Student: The target is a LuxR family transcriptional regulator, with this sequence: MKALFAALLIAGVMHNAPALARTSSASPLIGRWTVDVSRLPMPPEARPKSATIAFADAGEGKWTTHVDIVDAGGGESHAVGTTALDGTAAPVQGSPEADTVALKSPAPNVLVMALAREGVPASTRVYAVAADGKSLVETAVYFGDNGLPIMRTHYFTRVR

The starting design is a 64-residue minibinder: MLYDYFDYEEYFEEAFAEAAALAYNASKRNGMNEEKAKKFAKRFYEELKKVLEELEKEEEEEEE

Predicted starting complex, target first:
Amino acid sequence: MKALFAALLIAGVMHNAPALARTSSASPLIGRWTVDVSRLPMPPEARPKSATIAFADAGEGKWTTHVDIVDAGGGESHAVGTTALDGTAAPVQGSPEADTVALKSPAPNVLVMALAREGVPASTRVYAVAADGKSLVETAVYFGDNGLPIMRTHYFTRVR
Amino acid sequence: MLYDYFDYEEYFEEAFAEAAALAYNASKRNGMNEEKAKKFAKRFYEELKKVLEELEKEEEEEEE
Repeated sequence: MKALFAALLIAGVMHNAPALARTSSASPLIGRWTVDVSRLPMPPEARPKSATIAFADAGEGKWTTHVDIVDAGGGESHAVGTTALDGTAAPVQGSPEADTVALKSPAPNVLVMALAREGVPASTRVYAVAADGKSLVETAVYFGDNGLPIMRTHYFTRVR
Repeated sequence: MLYDYFDYEEYFEEAFAEAAALAYNASKRNGMNEEKAKKFAKRFYEELKKVLEELEKEEEEEEE
């Protein structure tokens, strides 16, 4: 309790000493992933036509994340950000949700993503890749109207 | 083998604890009181564990 509480208040939540050990050759997270829109918790007519997330090694211990969405009406959005895997906050372009992103990979098949806008947390997202390397699950928390917390699970399959 | 050298369960527990701590802090920053923020962070942690267990369970069931 005390150690968790102290980490939440001041520290050290974004400290990740093993990031260098996790930058060796290929991560199972690297690649392109498309969401299964049929499993999204929304009416079919409101669902995006597609949504993809891609993680790419950008060198120097950094990853570039691309999120590309084609909404129900055919409108497109493209978000991109590049940051290290040590919790360092970096700019995100093109996102309606956030202007900064921070990443940590505390396990080989797990990525923790923190998104914020003007210094206020927007969402926390955890990506886990199944052992076969073909399924990715996002468990996300964010805040809706009046700051009410929302938790959602999204299912992706590997495109490439 | 590498399984014995790497304690994967400990890595997952640490990873999910860090994510829950972020959710707790974010909840407080978004106006939740202490009790609600703690409860929500615990729920997030438990959901993360369920997701991992479901992924492992689905792989085993496909062996049928």

How does it sit on the target?

Tutor: All structures and binding effects here are computed predictions, not experimental measurements. The binder lays two helices across a largely hydrophobic surface of strands and loops. Helix 1 runs from the target's Pro106 loop toward its Pro121 and Phe143. On helix 2, Phe44 and Leu48 cover target Val126 and Thr139, while Leu55 reaches target Ala130 and Val137. This design is the first incumbent, the best so far, against which a variant is judged.

Student: What does Ala26Ser/Leu48Glu do to the binder?

Tutor: Computed binding goes down sharply, and the variant has no reliable placement. In the incumbent, Ala26 rests against target Pro121 and Phe143, and Leu48 covers the central strands. Burying polar groups there, especially a carboxylate, is probably costly.

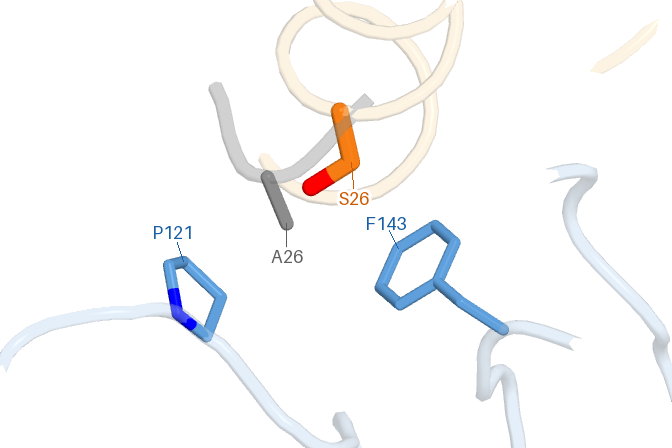
Ala26Ser beside target Pro121 and Phe143, with the old side chain gray, the new one orange and target residues blue. Only one of the repeated predictions is pictured each time, with dashes for its possible hydrogen bonds; the text goes by what most predictions agree on, which may be fewer bonds.

Student: And Leu22Ile/Arg29Pro, both in helix 1?

Tutor: That is computed to be strongly unfavorable. Leu22 originally meets target Thr124, while Arg29 lies against target Pro121 and hydrogen-bonds to the backbone of target Gly119. The new contacts are uncertain, but proline cannot donate that bond and may also distort the helix.

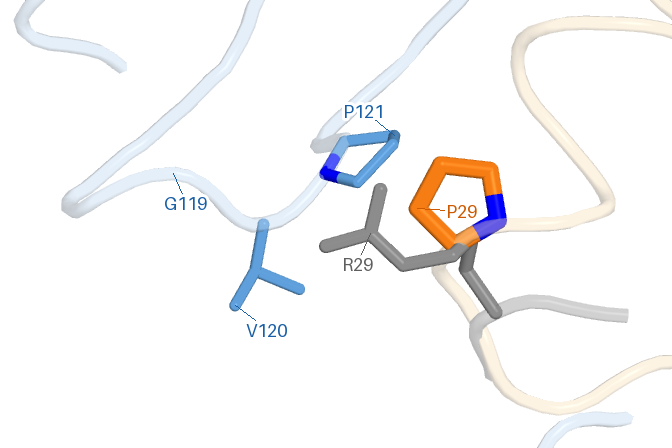
Arg29Pro with target Gly119, Val120 and Pro121.

Student: How about Tyr11His/Glu18Ser?

Tutor: Computed binding falls a long way. His11 keeps the tyrosine's contact with target Ala107, whereas Ser18 loses the glutamate's glancing contacts with target Val13 and Lys104. Removing a negative charge near that lysine may matter, though these small contact changes hardly explain such a drop.

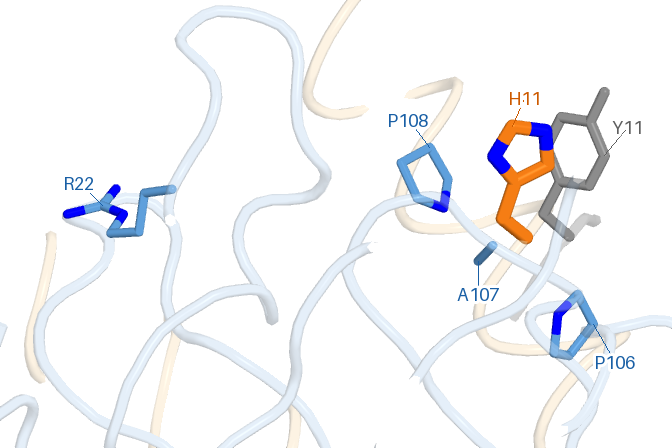
Tyr11His near target Pro106, Ala107 and Pro108.

Student: What happens with Ala26Val/Leu55Trp?

Tutor: It is computed to be very unfavorable, with no dependable pose. Both mutations add bulk where the binder already meets the target, Ala26 at target Pro121 and Phe143, and Leu55 at target Ala130 and Val137. Crowding at either site is plausible.

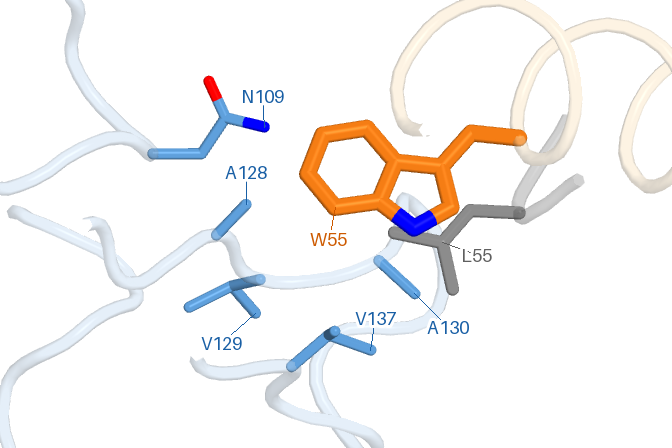
Leu55Trp with target Ala128, Ala130 and Val137.

Student: And Arg43Phe/Leu48Thr, on helix 2?

Tutor: Computed binding goes down steeply, leaving the binder's position unclear. The incumbent's Arg43 leans on target Met151. Threonine is shorter and more polar than Leu48, so it may cover target Val126 and Thr139 poorly, but either mutation could be responsible.

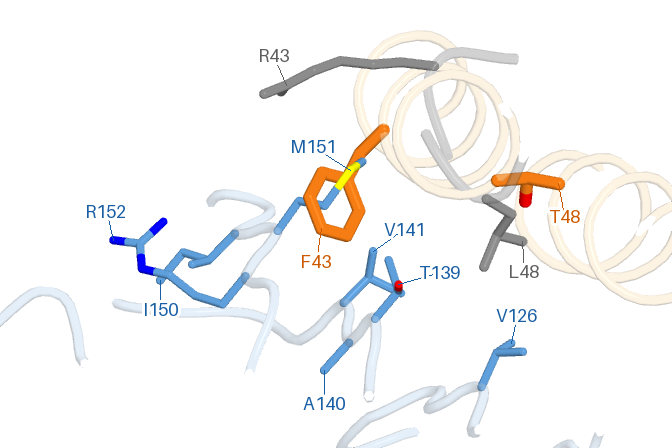
Arg43Phe/Leu48Thr laid onto the earlier design's pose, near target Val126, Thr139 and Met151.

Student: What about Tyr11Trp/Arg43His?

Tutor: This pair is also computed to be highly unfavorable. It alters the side chains touching target Ala107 and Met151, and no trustworthy arrangement emerges. Histidine may lack arginine's reach, or tryptophan may fit badly against the loop.

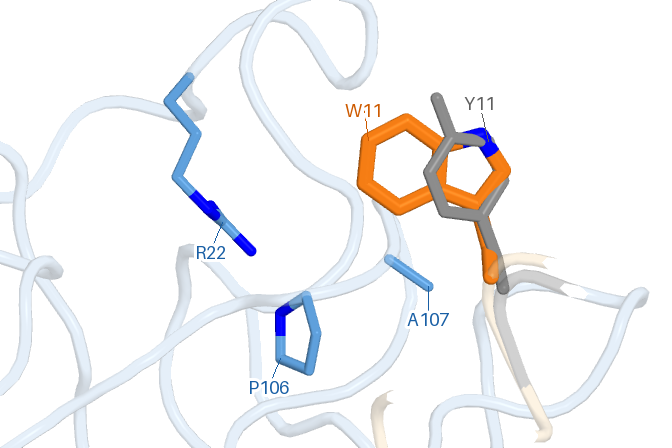
Tyr11Trp beside target Arg22, Pro106 and Ala107.

Student: How does Leu22Glu/Ala26Leu fare?

Tutor: Computed binding drops greatly, and the new contacts cannot be read with confidence. A charge replaces the leucine at target Thr124, and a larger side chain replaces the alanine facing target Pro121 and Phe143. Position 26 may prefer alanine, although each replacement comes with another mutation.

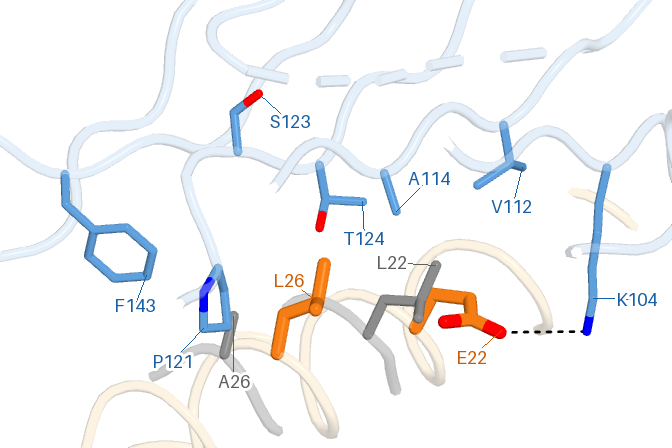
Leu22Glu/Ala26Leu among target Val112, Pro121, Thr124 and Phe143.

Student: And Tyr8Met/Glu59Arg?

Tutor: Computed binding goes down. In the binder's opening loop, Met8 gives up the tyrosine's contact with target Pro108. Arg59 settles against target Ala131, which the glutamate only grazes, but the binder shifts and Leu55 leaves target Val137. The losses seem to outweigh the gain.

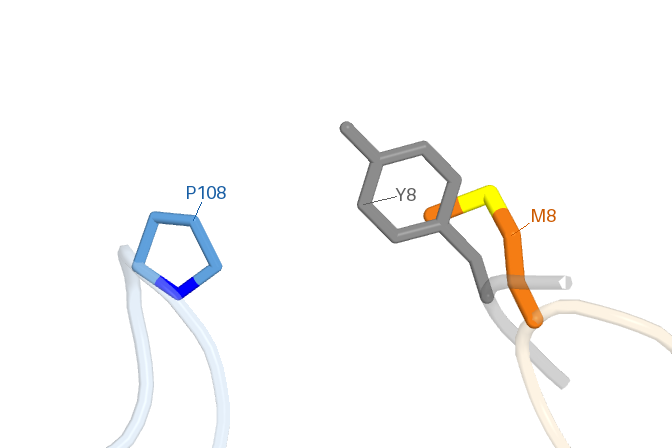
Tyr8Met with target Pro108.

Student: What comes of Ala20Leu/Leu55Glu?

Tutor: It is computed to be strongly unfavorable, without a credible pose. Ala20 has no lasting target contact in the incumbent, whereas Leu55 covers target Ala130 and Val137. Putting a charge on that nonpolar patch is a likely cost.

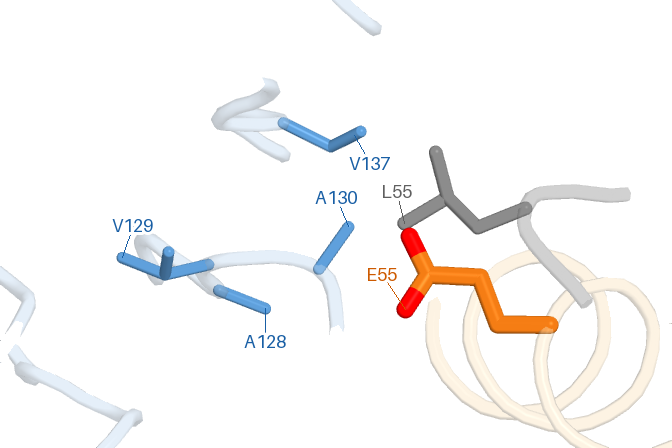
Leu55Glu near target Ala128, Ala130 and Val137.

Student: And Tyr11Glu/Leu52Phe?

Tutor: Computed binding goes up, and this variant becomes the incumbent. Leu52 has no regular partner on the target, but Phe52 reaches target Ala128, and binder Val51 gains target Thr153. Glu11 only brushes target Ala107 and Pro108. The ring plausibly extends the hydrophobic interface, though the credit cannot be divided. Binder Glu59 also now lies near target Asp132, a like charge.

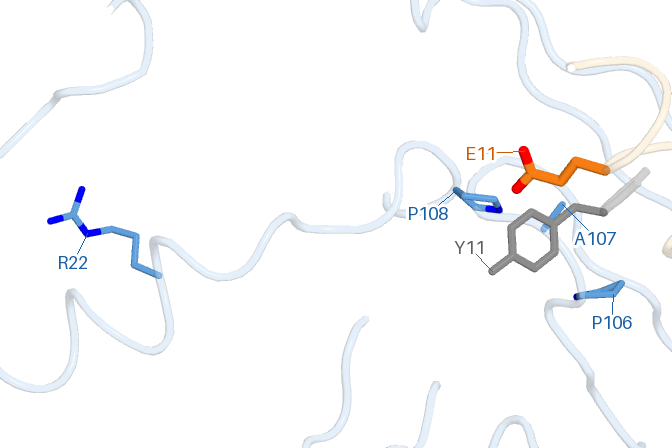
Tyr11Glu with target Arg22, Pro106, Ala107 and Pro108.

Student: From that incumbent, what does Glu18Ala/Glu54His do?

Tutor: Computed binding goes down heavily, and the pose becomes uncertain. In this incumbent, Glu18 forms a salt bridge with target Lys104, which alanine cannot make. Glu54 merely skims target Tyr155, so the bridge is the more obvious suspect.

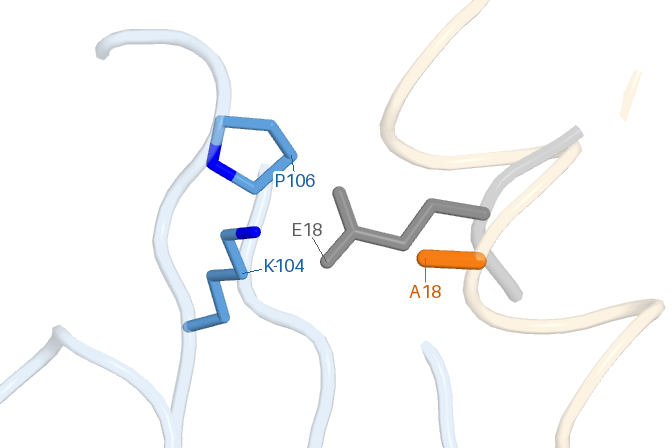
Glu18Ala beside target Lys104 and Pro106.

Student: What about Glu18Ala/Glu47Met?

Tutor: That too is computed to be very unfavorable, with no reliable placement. It removes the same bridging charge and replaces Glu47, which lies against target Met151. Every variant lacking Glu18 fares much worse, suggesting that the charge matters without isolating it.

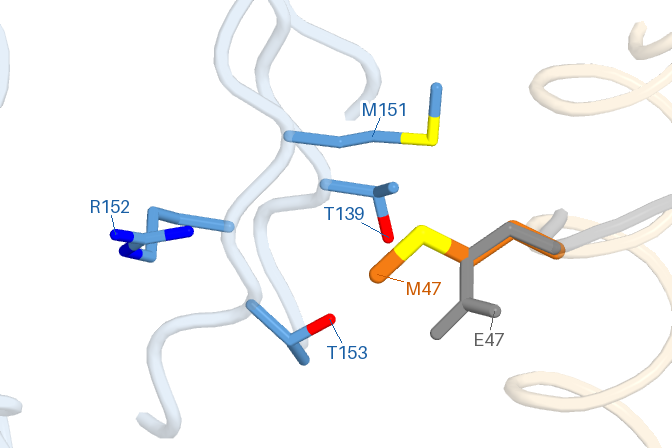
Glu47Met with target Thr139, Met151, Arg152 and Thr153.

Student: And Glu11Leu/Glu54Leu?

Tutor: Computed binding falls sharply, and no convincing pose remains. Both glutamates touch the target only lightly, Glu11 at the target's Ala107 and Pro108, and Glu54 at its Tyr155, so the contacts do not explain this. Exposed positions may simply suit polar side chains.

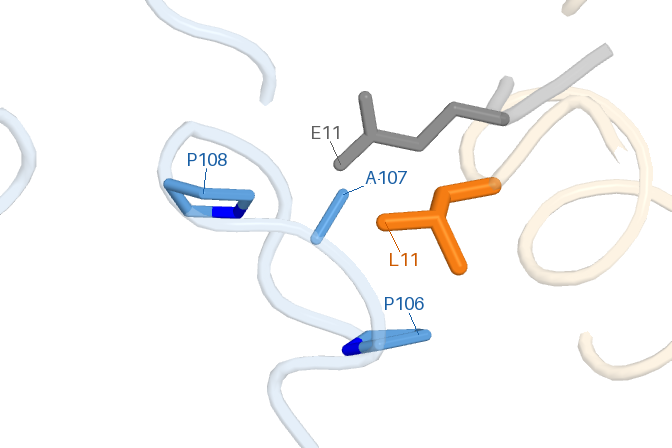
Glu11Leu near target Pro106, Ala107 and Pro108.

Student: How does Leu48Ile/Leu55Ile compare?

Tutor: It is computed to be unfavorable. Ile48 keeps target Val126 and Thr139, while Ile55 holds target Ala130 and trades target Ala128 for Val137. Binder Phe16 gains target Val110, among other additions, and Glu59 stops packing against target Ala131. These exchanges give no clear cause, though isoleucine generally suits helices less well than leucine.

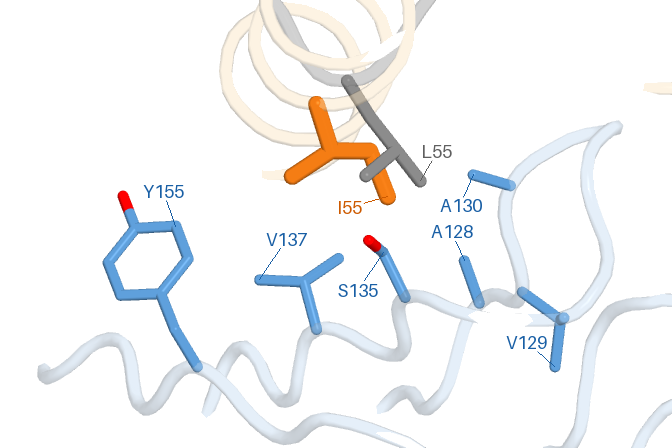
Leu55Ile among target Ala128, Ala130, Val137 and Tyr155.

Student: What about Ala23Phe/Glu59Ala?

Tutor: Computed binding goes up greatly, and both mutations join the incumbent. On helix 1, Ala23 scarcely reaches target Thr124 and Val141, whereas Phe23 presses against both, plus target Phe143 and Pro149. On helix 2, Ala59 gives up hydrogen bonds to the backbone of target Ala131 and Asp132, but touches that aspartate without a competing negative charge.

Filling a hydrophobic gap and relieving repulsion may both help. Other contacts rearrange: binder Phe16 gains target Val110 and Val126, Leu22 moves from target Thr124 to Val112, and binder Ala26 and Met32 lose target Phe143 and Pro149, respectively.

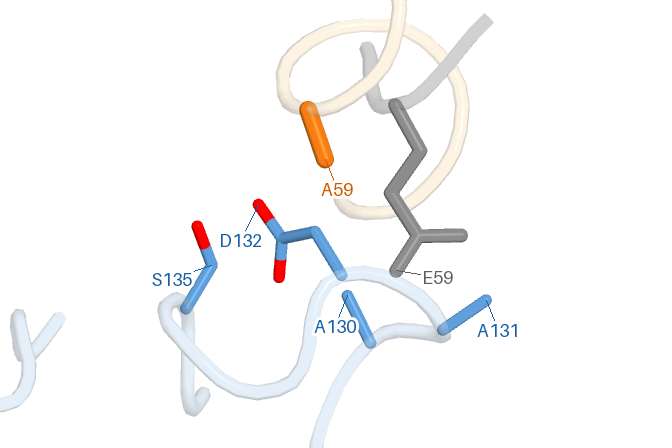
Glu59Ala with target Ala130, Ala131, Asp132 and Ser135.

Student: And Phe12Tyr/Asn30Leu?

Tutor: This variant is computed to be favorable and becomes the incumbent. Leu30 exchanges the asparagine's hydrogen bond to the backbone of target Pro121 for nonpolar contact with that proline, while keeping target Phe143. Tyr12 sits more loosely than phenylalanine at target Asn109 and Val110. Binder Glu18 gains target Pro106, though some contacts fade, including Phe23 with target Thr124. Leucine plausibly suits the two target rings, but its effect is not isolated.

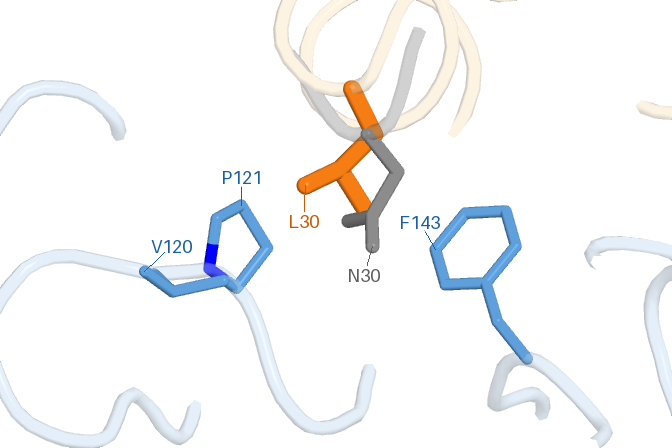
Asn30Leu, with the old binder laid onto the new pose, near target Val120, Pro121 and Phe143.

Student: What does Phe23Tyr/Arg29Ile do?

Tutor: Computed binding goes down. Tyr23 retains target Val141 and Phe143 but loses target Pro149, while Ile29 touches target Pro121 as arginine does. The added hydroxyl may sit poorly in this nonpolar patch, though position 29 could contribute.

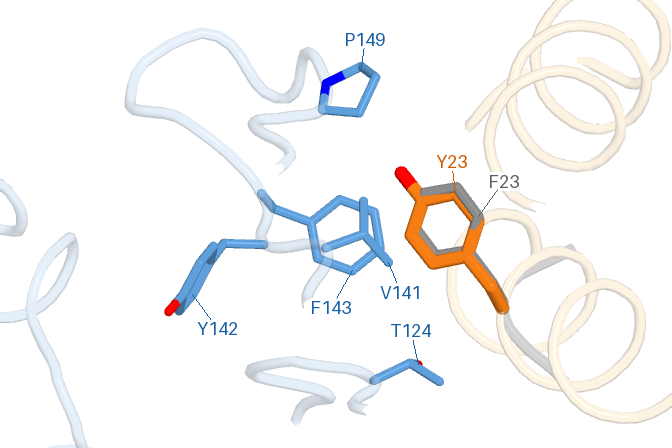
Phe23Tyr among target Val141, Phe143 and Pro149.

Student: And Phe23Leu/Glu56Val?

Tutor: That is computed to be strongly unfavorable. Leu23 loses the ring's contacts with target Val141, Phe143 and Pro149, and just grazes target Thr124. Val56 loses the glutamate's packing at target Ala130 and Ala131, along with its hydrogen bond to the latter's backbone. Binder Ser27 also leaves target Phe143, so both helices seem to lose support.

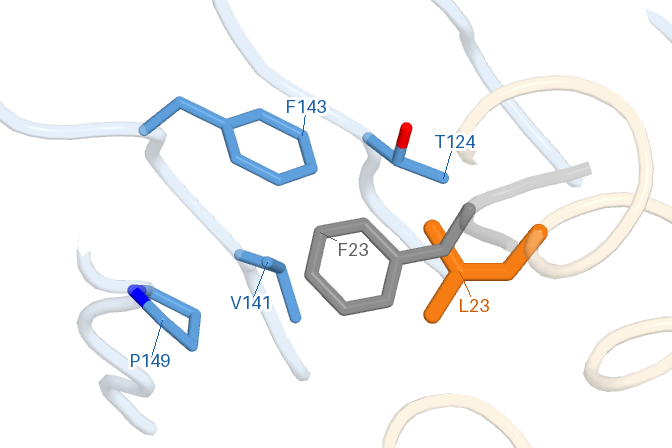
Phe23Leu with target Thr124, Val141, Phe143 and Pro149.

Student: How about Tyr8Ile/Leu48Ile?

Tutor: Computed binding is essentially unchanged, so the incumbent stays. Position 8 makes no consistent target contact with either side chain, and Ile48 preserves target Val126 and Thr139, although Glu56 stops packing against target Ala131. Isoleucine thus seems tolerated at 48, hinting that Leu55Ile accounts for the earlier paired loss, albeit in a different background.

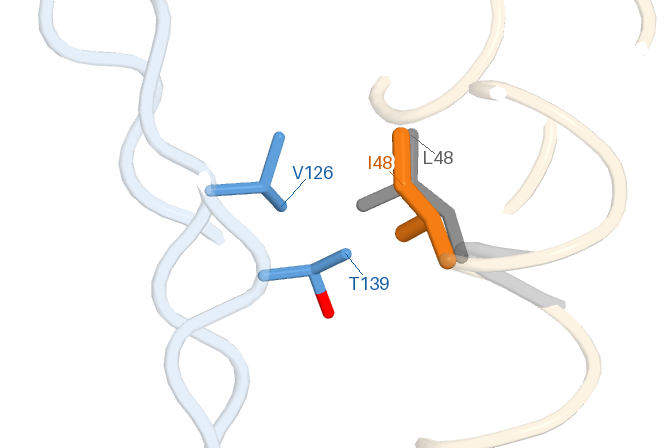
Leu48Ile beside target Val126 and Thr139.

Student: Which design is best overall?

Tutor: The incumbent carrying Tyr11Glu/Phe12Tyr/Ala23Phe/Asn30Leu/Leu52Phe/Glu59Ala. Its computed binding is far above that of the start, and its interface is predicted with confidence. Its sequence is: MLYDYFDYEEEYEEAFAEAAALFYNASKRLGMNEEKAKKFAKRFYEELKKVFEELEKEAEEEEE

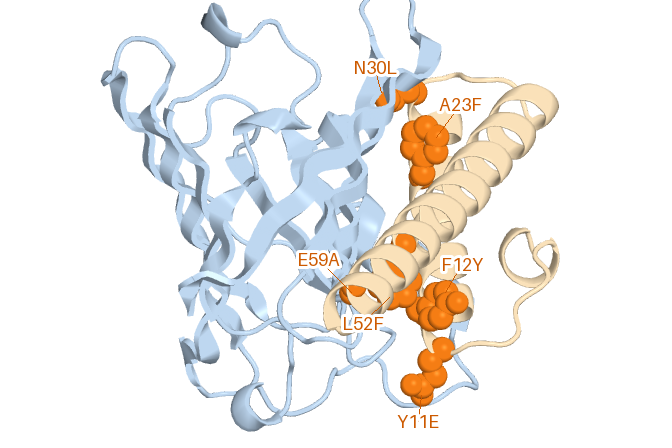
The whole final complex, with the target pale blue, the binder pale orange and side chains that differ from the start as orange spheres.

Student: What does this target want from a binder?

Tutor: The predictions favor broad hydrophobic coverage, though paired mutations make each individual preference an inference. On helix 1, that means phenylalanine at 23 against target Val141, Phe143 and Pro149, a small Ala26 and a nonpolar Leu30 at target Pro121, and Phe16 over target Val110 and Val126. On helix 2, Phe44 and an aliphatic residue at 48 cover target Val126 and Thr139, Phe52 reaches target Ala128, and Val51 and Leu55 meet target Val137 and Tyr155.

Around that core, they favor complementary polar groups: Glu18 paired with target Lys104, Glu58 with target Arg39, and Glu56 bonded to the backbone of target Ala131. Beside target Asp132, they favor a small, uncharged residue at 59.

They argue against charges at binder positions 22, 48 and 55, proline at 29, enlarging Ala26, replacing Phe23 with leucine or tyrosine, and removing the charge from Glu18.